A phenylalanine on a loop marks this site on the CHC2 zinc finger domain-containing protein of Brevibacillus laterosporus, beside strands bearing asparagine, lysine and further aromatic side chains. The binder is a 116-residue nanobody. All structures and binding effects described here are inferred by computation, not observed in experiments.

Target sequence: MRDQLSVEDVKMNVDILDVIQEYVILRKSGRNYVGLCPFHSEKTGSFNVNQQEQFFKCFGCGEGGVVFTFLMKITSEPFAVVLKMLRERQENGIKRVTEGSIKKSTKKLPDKELHQISTSLA

Starting nanobody: QVQLQESGGGLVQAGGSLRLSCVASGRTLGGDMMVWFRQAPGKERKFVAAIDDDATNYAESVKGRFTISRDNAKNTVHLQMNSLKPEDTAVYYCHSFRWSTRPDYWGKGTQVTVSS

Modelled complex:
Amino acid sequence: MRDQLSVEDVKMNVDILDVIQEYVILRKSGRNYVGLCPFHSEKTGSFNVNQQEQFFKCFGCGEGGVVFTFLMKITSEPFAVVLKMLRERQENGIKRVTEGSIKKSTKKLPDKELHQISTSLA
Amino acid sequence: QVQLQESGGGLVQAGGSLRLSCVASGRTLGGDMMVWFRQAPGKERKFVAAIDDDATNYAESVKGRFTISRDNAKNTVHLQMNSLKPEDTAVYYCHSFRWSTRPDYWGKGTQVTVSS
């Protein structure tokens, strides 16, 4: 039960676009964001991120899924590790905001949070 | 239930042109991302072109030669193929992609053969 609730908390509070932008240069194209797929070596911008659906799809290599799918693939880590990484991203974002000064009801991902996630994945 | 039917394939000489059509039945295409794939003999199915609303995207190997378009009034997607090369020889598949994990739909394919 606790692990299942943690997964849903992460899914609801993590924006796949913000996570993927740490790895892929994306540009808006219609209702999607498009870039070069990090999973195969074509020059085609066939890697798509739909922010509304919180889903990615590459038509070049067929990879697709949710934020956990992406992180498991790009880091080569199992689901449990990826879940922990994303949980720590949320907690570090909350801690930074409250440590700054004024307490705010925000789980938003500031620029510093994105840099921290990038560092912890290395 | 969505059914996709491709047409417009055939035999053409290198440098020639063909226009593929994909007609959908069962529901309108307006909410889907429409994709053309191709599969050469003994090869994996490869991305060719996609259209989502007005946004288009092409494989590098066809950029500048192929144009994907959509006619919502006829519930049809087209692939205009110009300056065809023998390397373009393949079965071309129309694909209706739905965002999320829900099942996609595929056409049965149409053969394109480009002779040198």

Numbering runs sequentially along each chain rather than following an antibody scheme. At the start, the binder's Met33, Val35, Phe37, Phe47 and Phe97 surround that phenylalanine, the target's Phe59. Each variant is built on the running best, initially this design, and compared with it. Substitutions always refer to the binder.

## Variant 1: D52K

D52K, in CDR2, ranks far lower and is dropped. Asp52 forms a salt bridge with the target's Arg31 and a hydrogen bond with its Asn32, whereas the lysine variant cannot be placed reliably. Setting a positive charge beside the arginine probably turns attraction into repulsion.

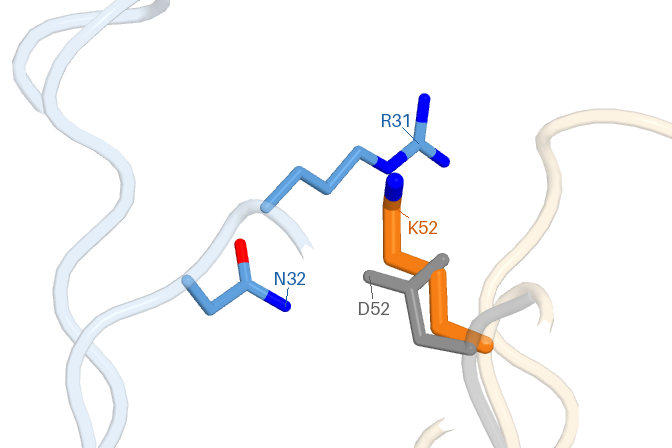
D52K beside the target's Arg31 and Asn32, with the old side chain gray, the new one orange and target residues blue. In every panel, a dashed line is a polar contact in that particular model; some don't hold up in repeat predictions, and the text doesn't count them.

## Variant 2: W99I

The calculation strongly disfavors W99I, in CDR3. Tryptophan spreads across the target's Asn32, Asn48, Asn50, Glu53, Phe55, Phe56 and Lys57, and with isoleucine no dependable binding geometry emerges. A small, branched side chain presumably cannot cover the same surface as the broad indole ring. Trp99 stays.

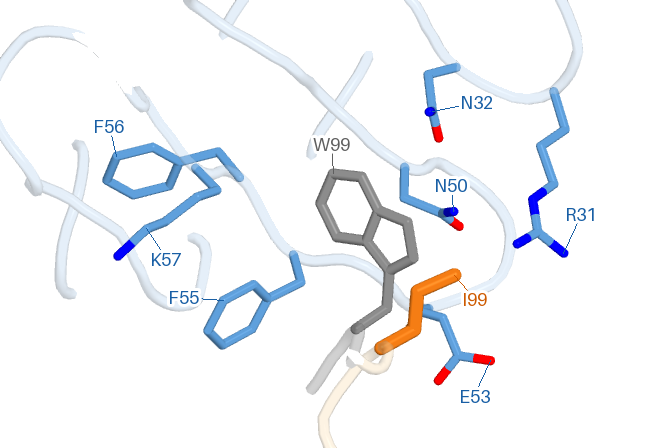
W99I with the target's Asn32, Asn50, Phe55 and Lys57 among the residues drawn.

## Variant 3: V35W

V35W, in CDR1, gives a much poorer predicted binder. Valine rests against the target's Phe59, while tryptophan leaves the arrangement of the complex uncertain. The space around Phe59 may have little room for added bulk, and Val35 is retained.

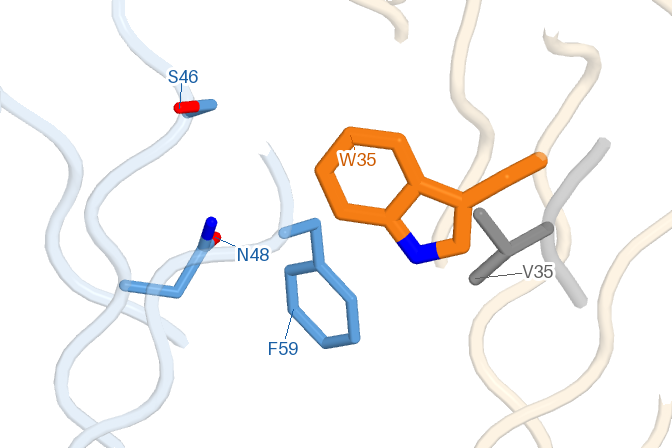
V35W near the target's Ser46, Asn48 and Phe59.

## Variant 4: Y58W, F97P, W99Y

Combining Y58W in CDR2 with F97P and W99Y in CDR3 is probably harmful in the prediction, and none is kept. Position 58 only grazes the target's Thr44 either way. Proline retains the target's Phe59 but loses Lys57, and tyrosine reaches only Asn50, Glu53 and Phe55.

The binder shifts, and the salt bridge to the target's Arg31 passes from its Asp52 to its Asp32. Reduced CDR3 coverage is a plausible cost, though no substitution is isolated.

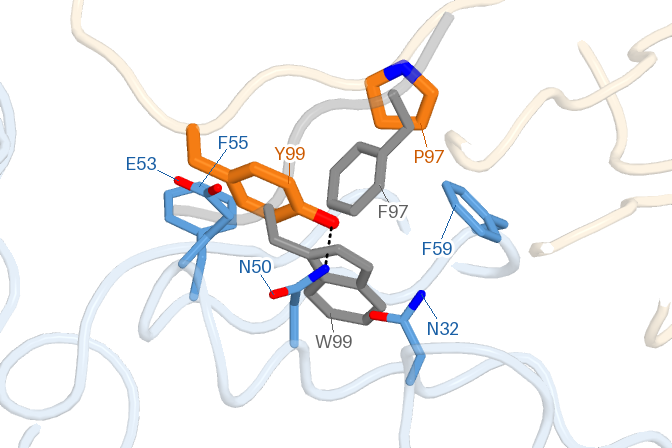
W99Y and F97P with the target's Asn32, Asn50, Glu53, Phe55 and Phe59.

## Variant 5: N57W

With N57W in CDR2, the design ranks lower and is set aside. Asparagine hydrogen-bonds to the backbone of the target's Gly45, and the tryptophan variant has no trustworthy placement. A large ring may fit badly so close to the target's loop.

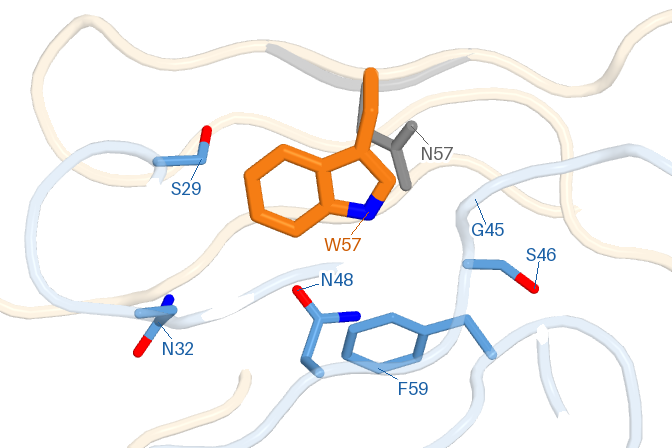
N57W near the target's Gly45, Ser46, Asn48 and Phe59.

## Variant 6: M33T, A59S, D104E

M33T in CDR1, A59S in CDR2 and D104E in CDR3 together rank higher, making a new running best. Threonine preserves methionine's contact with the target's Phe59, and serine settles against its Thr44, which alanine only brushed. Glutamate, longer than aspartate, makes a new salt bridge with the target's Lys57.

The binder's His95 also gains contact with Phe59, and its Phe97 and Arg102 with the target's Phe55. The salt bridge is an attractive explanation, but the credit belongs to the set.

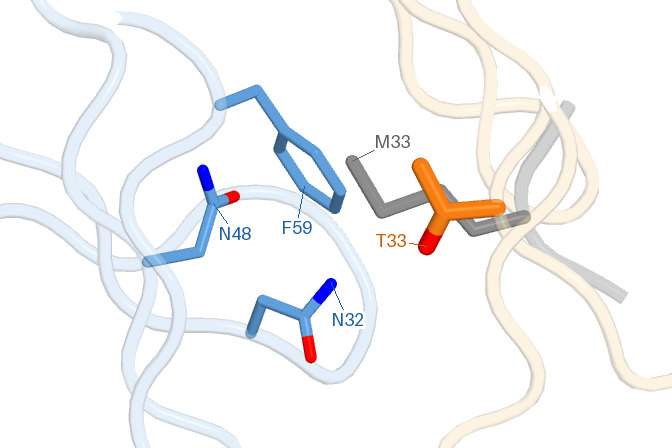
M33T beside the target's Asn32, Asn48 and Phe59.

## Variant 7: S59N

S59N is predicted to be harmless but brings no gain, so serine stays. Asparagine makes only glancing contact with the target's Thr44, suggesting that serine's closer fit at this CDR2 position contributes little.

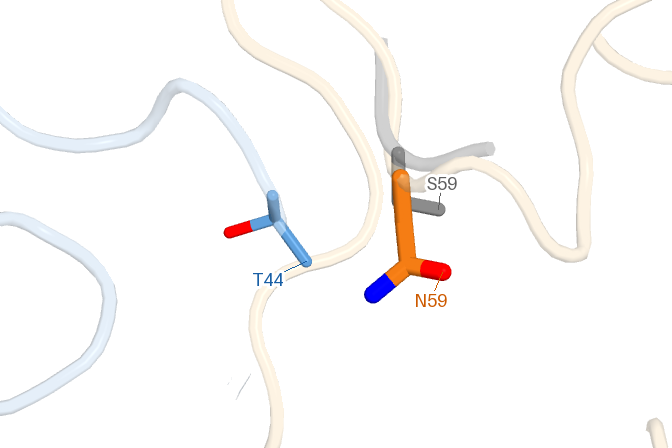
S59N next to the target's Thr44.

## Variant 8: V35I, D52Q, F97M

V35I, D52Q and F97M, one in each CDR, are heavily disfavored by the calculation and discarded. The complex is too uncertain to assign new contacts. Isoleucine adds bulk beside the target's Phe59, glutamine removes the charge that pairs with its Arg31, and methionine replaces a ring touching its Phe55, Lys57 and Phe59. Any of these could be responsible.

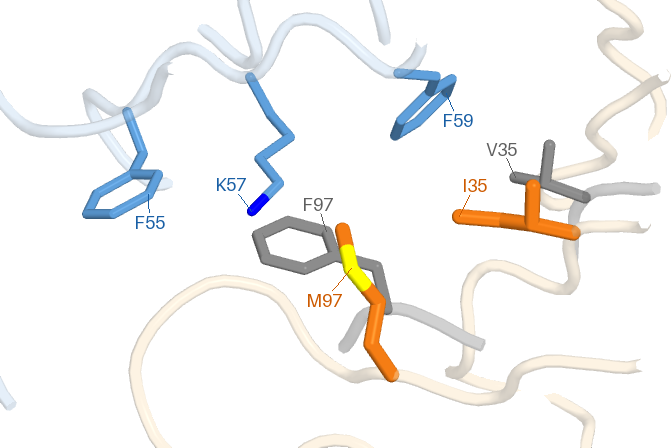
F97M and V35I with the target's Phe55, Lys57 and Phe59.

## Variant 9: S100R

S100R, in CDR3, makes a poorer predicted binder and is not adopted. Serine scarcely reaches the target's Glu53, whereas arginine hydrogen-bonds to its backbone and lies against both Glu53 and Phe55. However, the binder's Phe47, His95 and Phe97 lose their respective contacts with the target's Thr44, Phe59 and Phe55. The local gain seems to come at the expense of the wider fit.

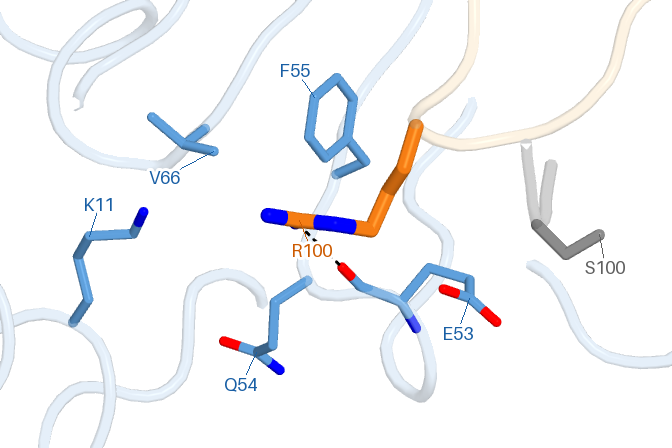
S100R with the target's Glu53, Gln54 and Phe55 among the residues drawn.

## Variant 10: T33M, W99F, R102G

T33M in CDR1 with W99F and R102G in CDR3 ranks lower, leaving the running best unchanged. Methionine adds contact with the target's Asn48, but phenylalanine misses the target's Phe56 and Phe59, both reached by tryptophan. Glycine gives up arginine's contact with the target's Phe55 and its hydrogen bond to the Glu53 backbone.

The salt bridge from the binder's Glu104 also disappears. A smaller ring at 99 may again contribute, though the effects cannot be separated.

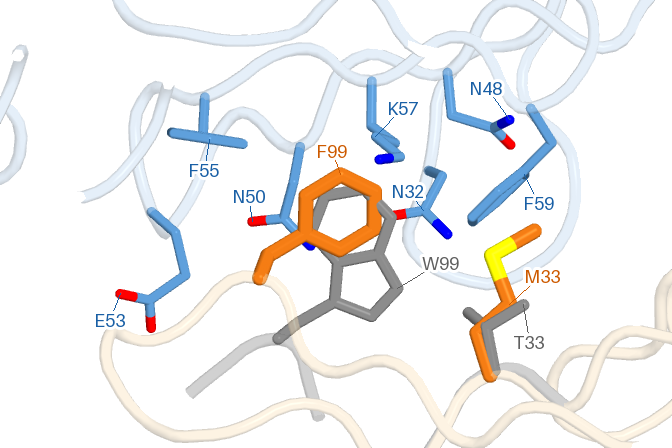
W99F and T33M with target residues including Asn48, Phe55, Lys57 and Phe59.

## Variant 11: D32K

D32K, in CDR1, is predicted to be very harmful and is rejected. Aspartate only skims the target's Arg31, and lysine has no stable partner, so direct contacts explain little. Charge reversal near the arginine may unsettle the interface: the binder's Phe47, His95 and Arg102 each lose a contact, although its Ala50 and Glu60 gain some.

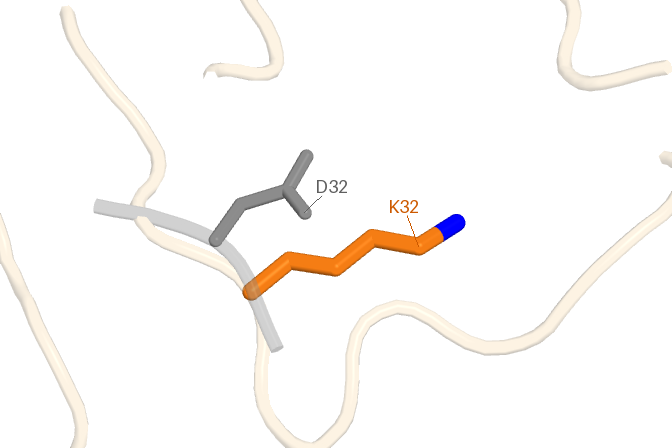
D32K, with no target residue close enough to be drawn.

## Variant 12: H95M

The calculation favors H95M, at the base of CDR3, and it joins the running best. Both side chains touch the target's Phe59, but flexible, nonpolar methionine may fit around the ring better than polar histidine. The binder's framework Glu60 also gains contact with the target's Lys43.

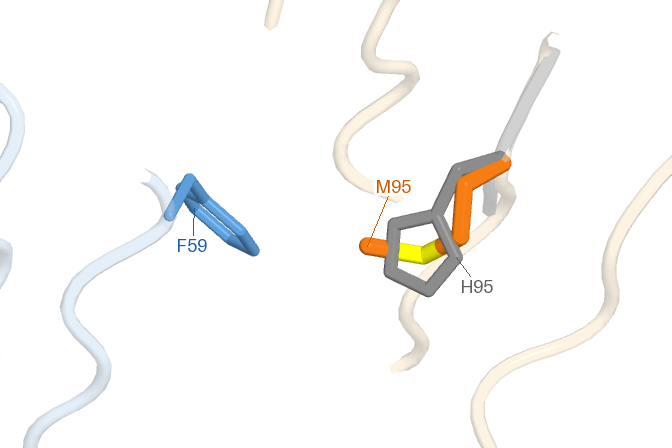
H95M beside the target's Phe59.

## Variant 13: P103E

P103E, in CDR3, yields a better predicted binder and is carried forward. Neither residue has a lasting target contact. The binder even loses Gly31's backbone hydrogen bond to the target's Arg31 and Asp52's packing against it, although the salt bridge remains. The contacts do not explain the gain, which might reflect loop shape or added negative charge.

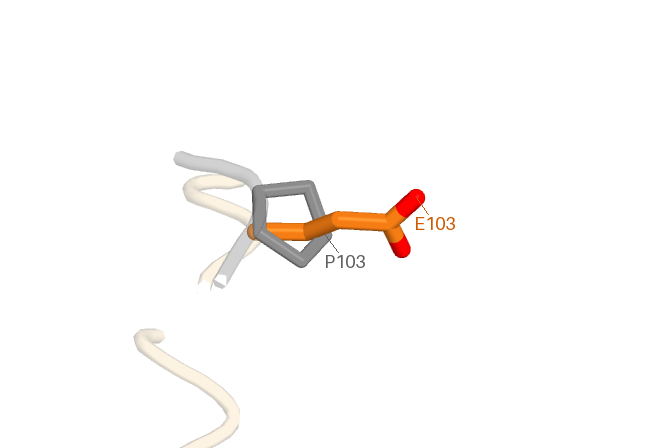
P103E, with no target residue near enough to appear.

## Variant 14: G31Q

G31Q, in CDR1, ranks about level with the running best and is not kept. Like glycine, glutamine stays at the fringe of the target's Arg31. A new backbone hydrogen bond from the binder's Gly30 to that arginine brings no evident benefit.

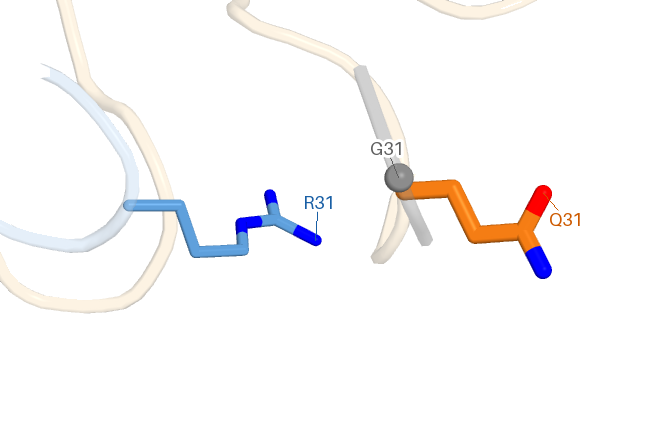
G31Q near the target's Arg31.

## Variant 15: R102A

The calculation is essentially indifferent to R102A, in CDR3, so arginine remains. Alanine still touches the target's Phe55 but loses the hydrogen bond to its Glu53 backbone, while the binder's Gly31 regains its bond to the target's Arg31. The long side chain appears dispensable.

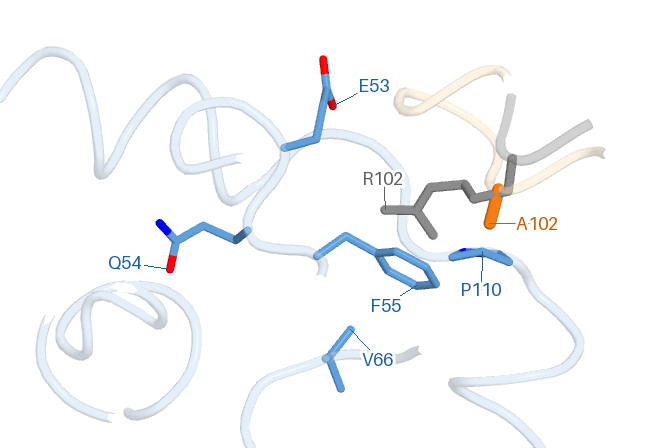
R102A with target residues including Glu53, Gln54 and Phe55.

## Variant 16: Y58Q

Y58Q, in CDR2, is predicted to be neutral, and tyrosine stays. Both residues make only marginal contact with the target's Thr44, which probably explains the tolerance. The binder's Asp52 recovers its packing against the target's Arg31 without a clear gain.

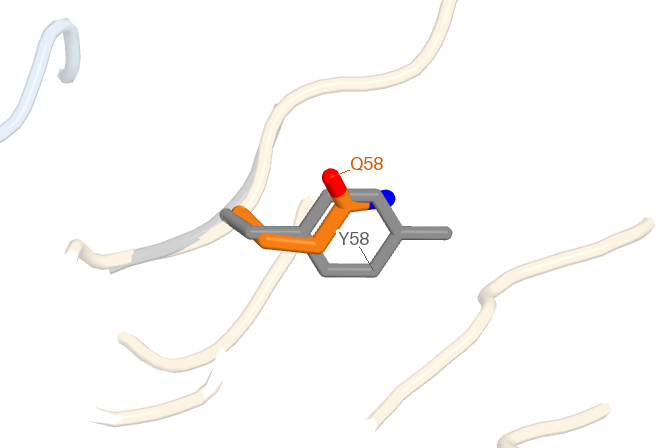
Y58Q, with no target residue within drawing range.

## What the predictions favor

The overall best is variant 13, carrying M33T, A59S, H95M, P103E and D104E. It ranks far higher than the starting design, and its interface is predicted with confidence.

Final nanobody: QVQLQESGGGLVQAGGSLRLSCVASGRTLGGDTMVWFRQAPGKERKFVAAIDDDATNYSESVKGRFTISRDNAKNTVHLQMNSLKPEDTAVYYCMSFRWSTREEYWGKGTQVTVSS

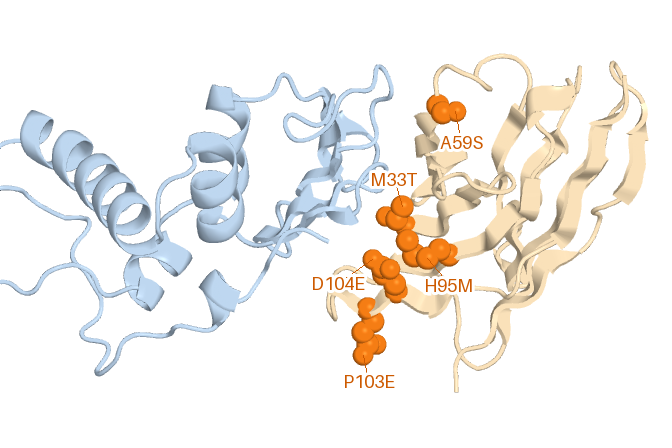
The whole final complex, with the target pale blue, the binder pale orange and side chains that differ from the start as orange spheres.

The predictions favor a close, largely nonpolar enclosure for the target's Phe59, built from the binder's Thr33, Val35, Phe37, Phe47, Met95 and Phe97. Methionine is preferred to histidine at 95, and position 35 seems to need a compact side chain. Position 99 is best served by tryptophan, spanning the target's surface from Asn32 to Phe55 and Lys57. Every variant replacing it ranks lower, one with some doubt, though only isoleucine is tested alone.

Around this core, the favored design uses acidic side chains: Asp52 pairs with the target's Arg31 and Glu104 with its Lys57, while Asp32 and Glu103 are preferred despite little or no direct contact. Binder positions 31, 58, 59 and 102 tolerate the single substitutions tried. The predictions argue against lysine at binder positions 32 and 52, tryptophan at 35 and 57, and arginine at 100, where new contacts come with losses elsewhere.